# Minibinder design against a DUF3060 domain-containing protein

The target is a DUF3060 domain-containing protein from Streptomyces tanashiensis.

Target sequence: MAVDASRLTHTCAAADSVKVTAESAKVTLLGACASVVVEGLNNRLWVTATKVLEFTLFSEDNVAFCRSFPDDVTVMGLRNLPIACRER

Starting binder: DKKEKVEKMLEQVRERVNKIANDPNLSSKKLARYLKALKRAMSSVLKKEKDEEGKEKIKEEFKEYFDKLDKKVSEYDSEDVKEQLENAKEVLN

Predicted starting complex, target first:
């Protein structure tokens, strides 16, 4: 367990649904995910590709950097920021 | 649209209440924090729902959730947790 190094890398298969409930983690998602749902606190995510990107009502202070645009981006909760995740 | 978003928000509130009520290993510190976040979430749902009849229906649902949470909080000897639950109930006013 690497508590002081809260850094995770996951490579998605096309059907993978990822839910991030961590606190203060740095999460790198490689490949193309079916969905990425953020429910944690103060996380930083680097998302290569996903169909769905969602920040839930209970997510706070999260940032997600997208290398490609998801089909759907839903932002709830407080102070969550999707960067380069929407064309408009 | 707004109605679809409110329904999604309500589902998330439902899920969180059940997670809180059913977690046997929840510390009092985490419970107090979760109740504070729950108040914020419930307030957001009520602000998003513009129809007054809809707001009252949602408040009736929240009352049932507070009954479950009263039982959970009774397992704790913590004034902070009790205070946070009472603060959360203020969304019904």
């Amino acid at each position: 367990m690497a508590v002081d190094a809260s850094r995770l890398t996951h490579t998605c298969a096309a059907a993978d649904s990822v839910k991030v409930t961590a606190e203060s983690a740095k999460v790198t998602l490689l490949g193309a995910c079916a969905s990425v749902v953020v429910e944690g606190l103060n996380n930083r995510l680097w998302v290569t590709a996903t169909k769905v990107l969602e920040f839930t009502l209970f997510s706070e202070d999260n940032v997600a950097f997208c290398r490609s645009f998801p089909d759907d981006v839903t932002v709830m909760g407080l102070r969550n920021l999707p960067i380069a995740c929407r064309e408009r | 649209d707004k109605k679809e978003k409110v329904e999604k928000m309500l589902e998330q509130v439902r899920e969180r209440v059940n997670k809180i009520a059913n977690d046997p290993n929840l510390s009092s510190k985490k419970l107090a924090r979760y109740l504070k976040a729950l108040k914020r979430a419930m307030s957001s749902v009520l602000k998003k729902e513009k129809d007054e009849e809809g707001k009252e229906k949602i408040k009736e649902e929240f009352k049932e959730y507070f009954d479950k949470l009263d039982k959970k909080v009774s397992e704790y000897d913590s004034e902070d947790v009790k205070e946070q639950l009472e603060n959360a109930k203020e969304v019904l006013n």

All structures and effects on binding here are computed, not measured.

## Contacts along binder helices 1 and 2

Round 1 makes K5I+V45F in the starting binder, the first parent, and predicted binding is weaker. Binder K5 on helix 1 grazes target V75 and M76, and binder V45 on helix 2 grazes target L57. Neither replacement holds a steady contact, so the extra hydrophobicity apparently buys no packing. The parent stays.

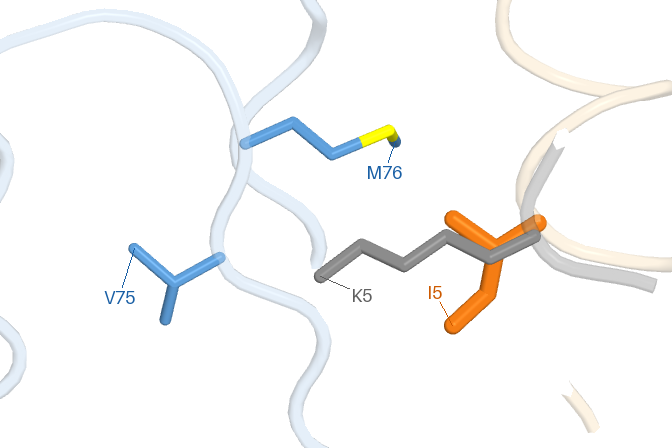
K5I beside target V75 and M76, with the old side chain gray, the new one orange and target residues blue. The close-ups each come from a single predicted structure, whose polar contacts are dashed; some don't hold up in repeat predictions, and the text doesn't count them.

In round 2, R33K+A37R leaves predicted binding about the same. On helix 2, K33 preserves the salt bridge to target E23. Where A37 only brushes target F58 and E60, R37 packs against target L41 and hydrogen-bonds to the target backbone at E39 and F58. The added contacts bring no net advantage, and the pair is dropped.

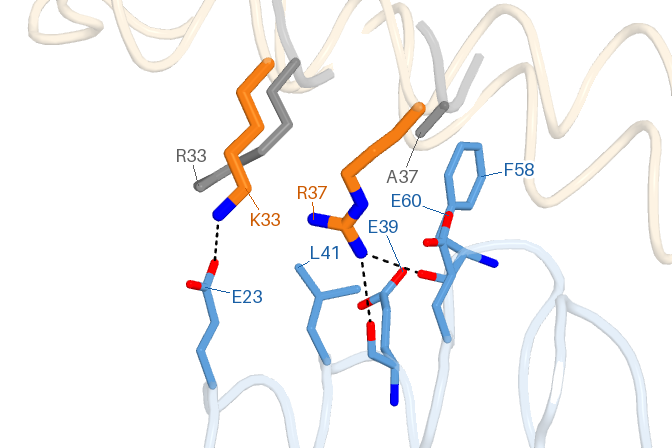
A37R and R33K with target E23, E39, L41, F58 and E60.

Round 3, K8R+R16L, is expected to hurt binding. On helix 1, R8 still pairs with target E54, while L16 lies against target L57 and F58 but cannot form arginine's salt bridge to target E39. The binder shifts, gaining contacts through its K5 and losing others through its M9, R33 and L38. The missing charge at 16 is a plausible cause, and the parent stays.

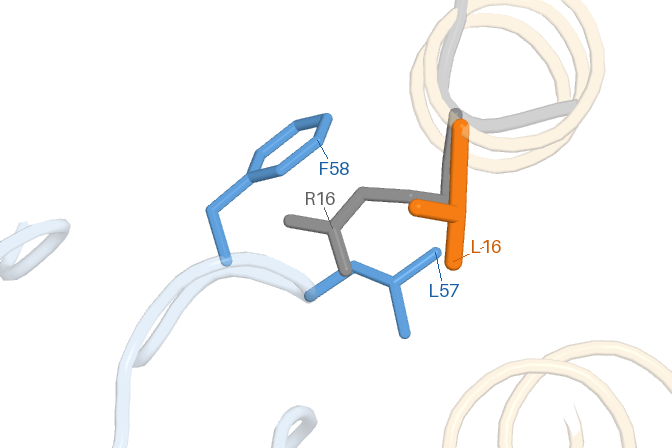
R16L near target L57 and F58, with the old binder laid onto the new pose.

## Helix 2 and the target loops around L57 and L78

Round 4 introduces A37R+S44L+Y65A, for a predicted gain. Binder S44 scarcely reaches target L57, whereas leucine packs against both L57 and L78, a good chemical match for these nonpolar loop residues. Binder R37 meets target L41 and the backbone of F58, and binder M9, Q12 and V45 pick up packing too. Position 65 on helix 3 has no lasting target contact either way.

Since A37R brings no advantage in round 2, L44 is the likeliest contributor, though it is not tested alone. All three mutations enter the new parent.

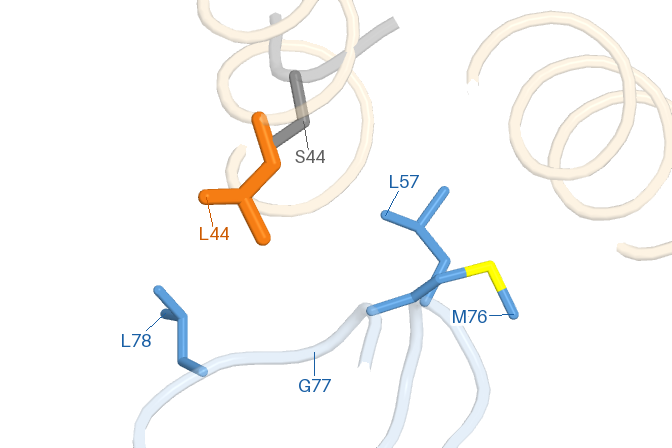
S44L with target L57, M76, G77 and L78.

With R37E+R40M+L44V in round 5, predicted binding is far weaker. The binder cannot be placed reliably, so its new contacts are unknown. The mutations remove the arginine that pairs with target E60, put an acid near an already acidic surface and shorten the side chain covering target L57 and L78. Any of these could matter, and none is kept.

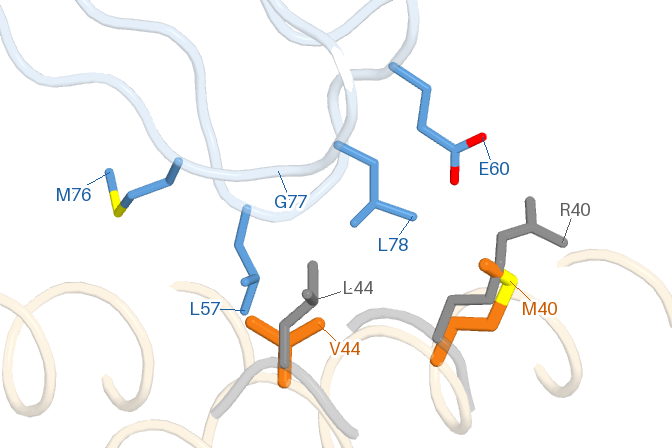
L44V and R40M with target L57, E60, M76, G77 and L78.

## Helix 1 and the surface from target M76 to F58

Round 6 tries K8R+K36A, with no appreciable change in predicted binding. Like lysine, R8 pairs with target E54 and rests against M76, so either long, positive side chain seems to serve. Binder position 36 holds no steady contact before or after. The parent is unchanged.

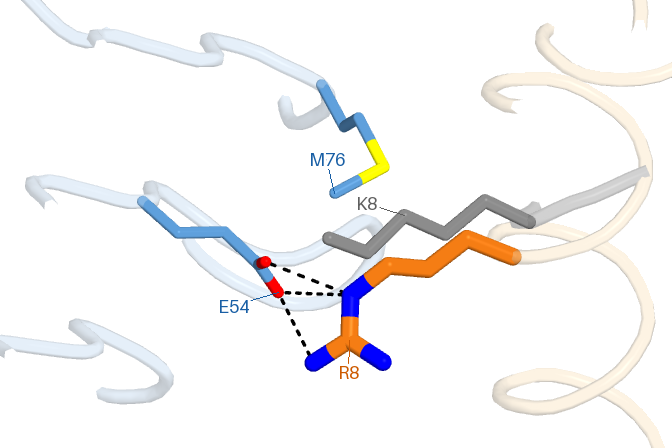
K8R beside target E54 and M76.

In round 7, K5M+L38M is predicted to boost binding. The parent's K5 hydrogen-bonds to the backbone of target V75 and touches M76. Methionine gives up that bond and packs against target T74 and M76, where its flexible, nonpolar chain may fit better. Binder M38 retains leucine's contact with target F58. Nearby, binder R37 gains a hydrogen bond to the target E39 backbone, and binder R40 settles against target L78. The two mutations' effects cannot be separated, and this design becomes the parent.

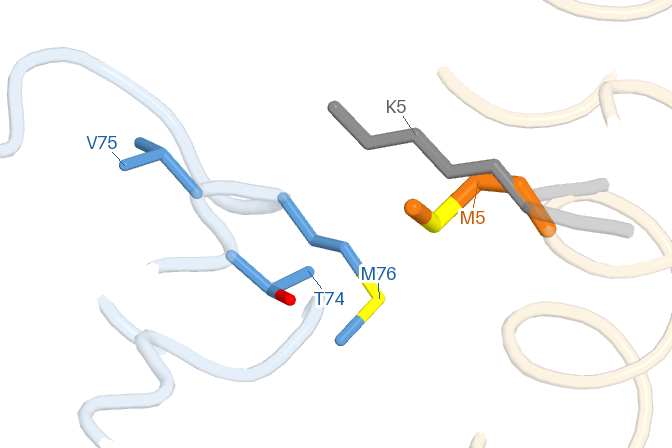
K5M with target T74, V75 and M76.

Round 8, M9V+R16M, gives a large predicted loss. The shorter V9 reaches target L57 but no longer M76. Binder M16 touches target E39 and F58 without the former salt bridge. Binder K19 pairs with target E39 instead, yet other contacts lapse, including that of binder R33 with target E23. As in round 3, removing R16 accompanies a loss, although reduced reach at 9 may share the blame. Both mutations are discarded.

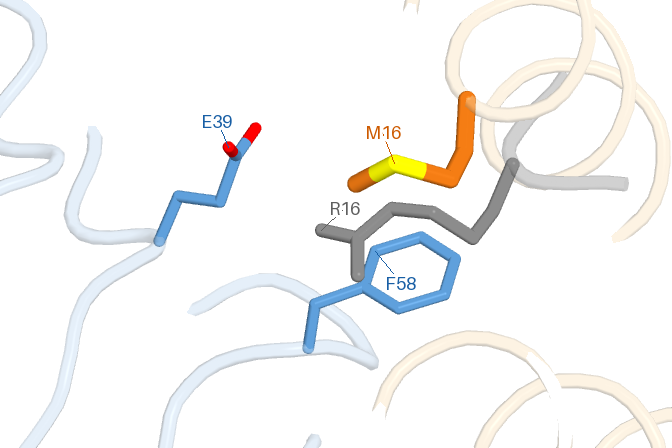
R16M beside target E39 and F58.

## The acidic target residues E23, E39 and E60

Predicted binding holds steady in round 9 with K3Q+R33K+E56K. Binder positions 3 and 56 make no persistent target contact, and K33 maintains the salt bridge to target E23. Positive charge seems to suffice there, without arginine's particular shape. The parent stays.

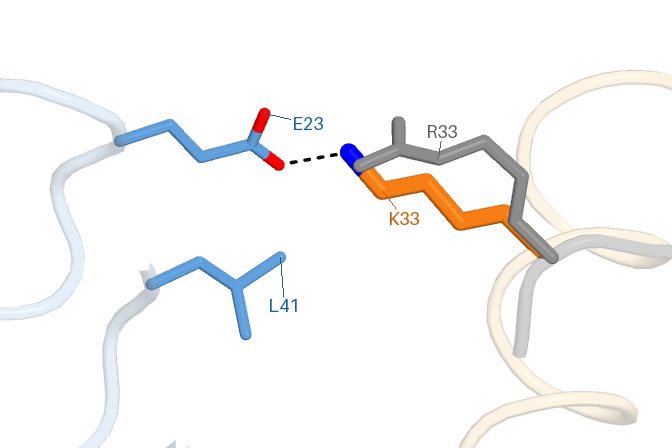
R33K with target E23 and L41.

Round 10, A21V+R33K, is also predicted to be neutral. Binder position 21 on helix 1 does not engage the target as alanine or valine, and K33 again pairs with target E23. Neither mutation is carried forward.

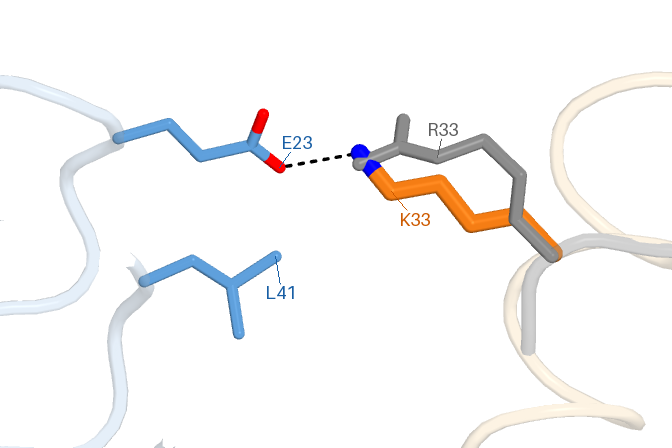
R33K shown next to target E23 and L41.

Round 11 combines M5L+R16P+R40N and is predicted to diminish binding. L5 loses methionine's packing against target T74 and M76, and binder K8, M9 and Q12 also leave target M76. P16 touches target F58 but cannot pair with E39, and proline may distort helix 1. N40 still meets target L78, with a hydrogen bond replacing the salt bridge to target E60. Binder E15 also comes close to the like-charged target E39. A new salt bridge from binder R37 to target E23 apparently fails to compensate, and the parent stays.

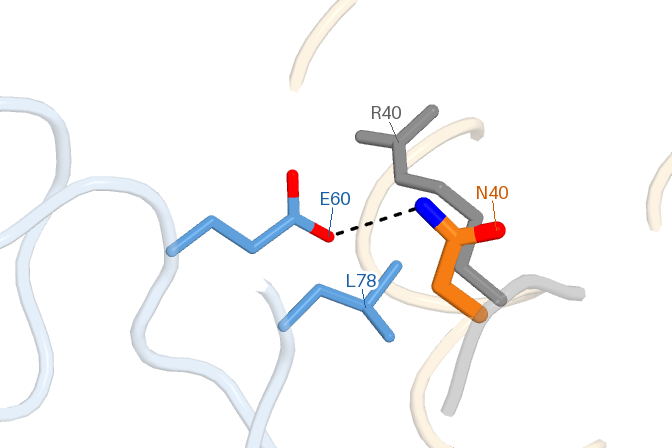
R40N with target E60 and L78.

## Binder helix 3

Round 12 makes K68L+S74A, which is expected to neither help nor hurt. Both positions lie on helix 3 and lack steady target contacts in either form, consistent with the flat result. The pair is not kept.

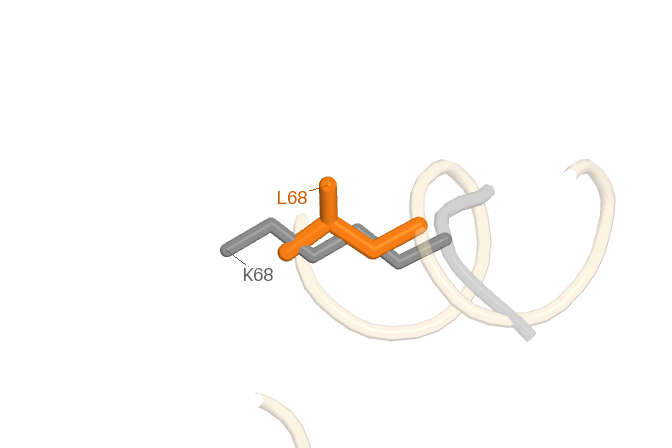
K68L, with no target residue close enough to draw.

In round 13, E60K+E64K leaves predicted binding essentially level. These binder glutamates on helix 3 do not engage the target, and neither do the lysines. Positive charge away from the interface seems to offer little, even against an acidic site. The parent remains.

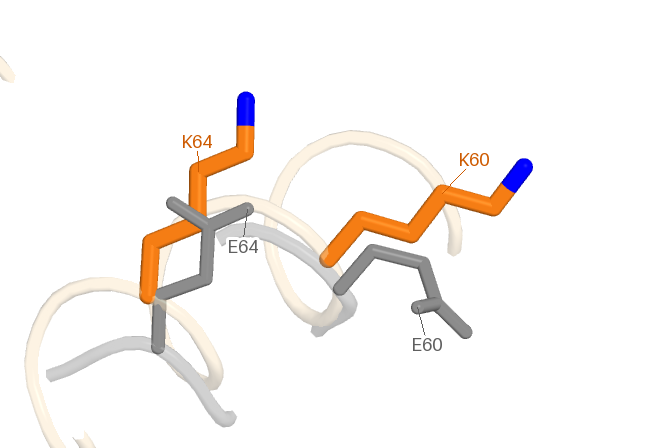
Binder mutations E60K and E64K, with no target residue near enough to show.

## The target patch at L57, F58 and M76 and its rim

Round 14 pairs K8R+R33K, with little effect on predicted binding. R8 keeps its contacts with target E54 and M76, and K33 its salt bridge to target E23. Lysine and arginine again look interchangeable at these positions, and the parent is retained.

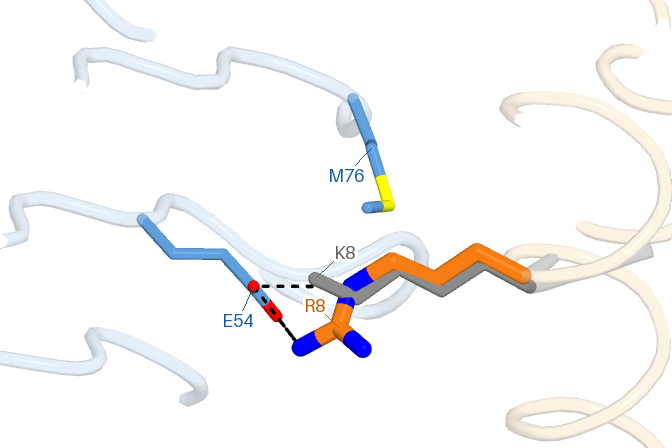
K8R with target E54 and M76.

Round 15, M9L+R40L, is expected to hurt binding badly. L9 still packs against target L57 and M76, but L40 loses both the salt bridge to target E60 and the contact with L78. Other contacts rearrange: helix 1 gains polar interactions, while binder R33 parts from target E23 and binder R37 from the target E39 backbone. Losing the long, charged R40 is the more evident explanation, though a role for M9L cannot be excluded. Neither is kept.

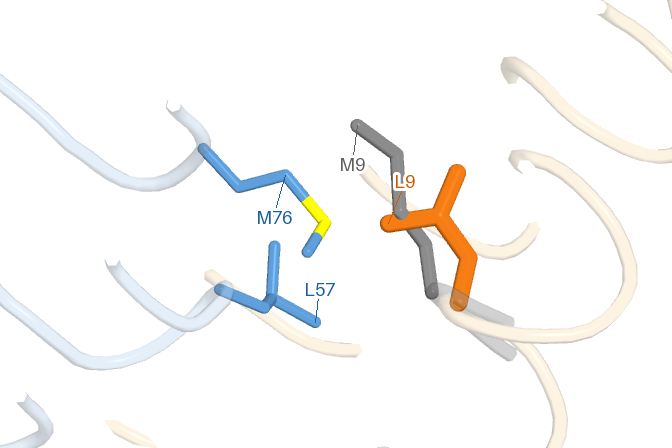
M9L beside target L57 and M76.

Round 16 brings Q12I+M38F+V45Y and a large predicted loss. No reliable arrangement of the complex emerges, so only the parent's contacts offer clues. Binder Q12 hydrogen-bonds to target E54 and the L57 backbone while packing against target T56, L57 and M76. An isoleucine side chain cannot make those bonds, and the rings at 38 and 45 may crowd target F58 and L57. The parent stands.

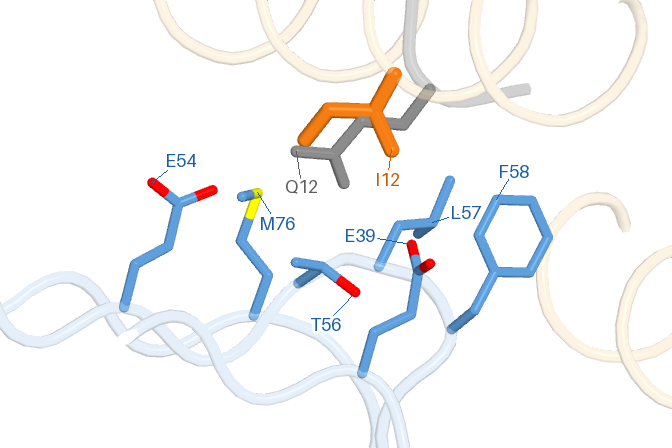
Q12I with target E39, E54, T56, L57, F58 and M76.

## The whole interface

The best design comes from round 7 and carries K5M+A37R+L38M+S44L+Y65A. Its predicted binding is far stronger than the starting binder's, and its interface is modelled with confidence.

Final binder: DKKEMVEKMLEQVRERVNKIANDPNLSSKKLARYLKRMKRAMSLVLKKEKDEEGKEKIKEEFKEAFDKLDKKVSEYDSEDVKEQLENAKEVLN

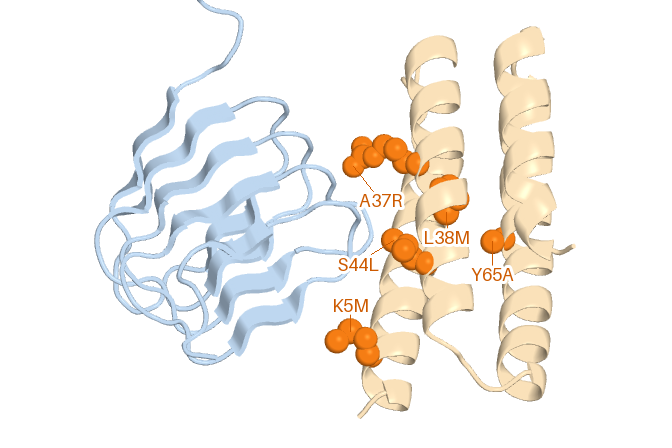
The final complex, with the target pale blue, the binder pale orange and side chains that differ from the start as orange spheres.

The predictions favor a binder whose helices 1 and 2 cover the target's nonpolar loop residues L57, F58, M76 and L78. Binder M5, M9, M38, A41, L44 and V45 supply that cover, with flexible methionines at 5 and 9 and leucine at 44. Among them, binder Q12 combines packing with hydrogen bonding.

Around this patch, they favor long, positive side chains: binder 8 facing target E54, 16 facing E39, 33 facing E23 and 40 facing E60, with binder R37 bonding to the target backbone. Lysine or arginine serves at 8 and 33. Arginine is best retained at 16 and 40, since every variant replacing either has weaker predicted binding, though always alongside other mutations.

With the same caveat, the predictions disfavor aromatic rings at binder 38 and 45, branched aliphatic residues at 5, 9 and 12, an acid at 37 and a shorter side chain at 44. They offer little reason to alter positions that do not touch the target.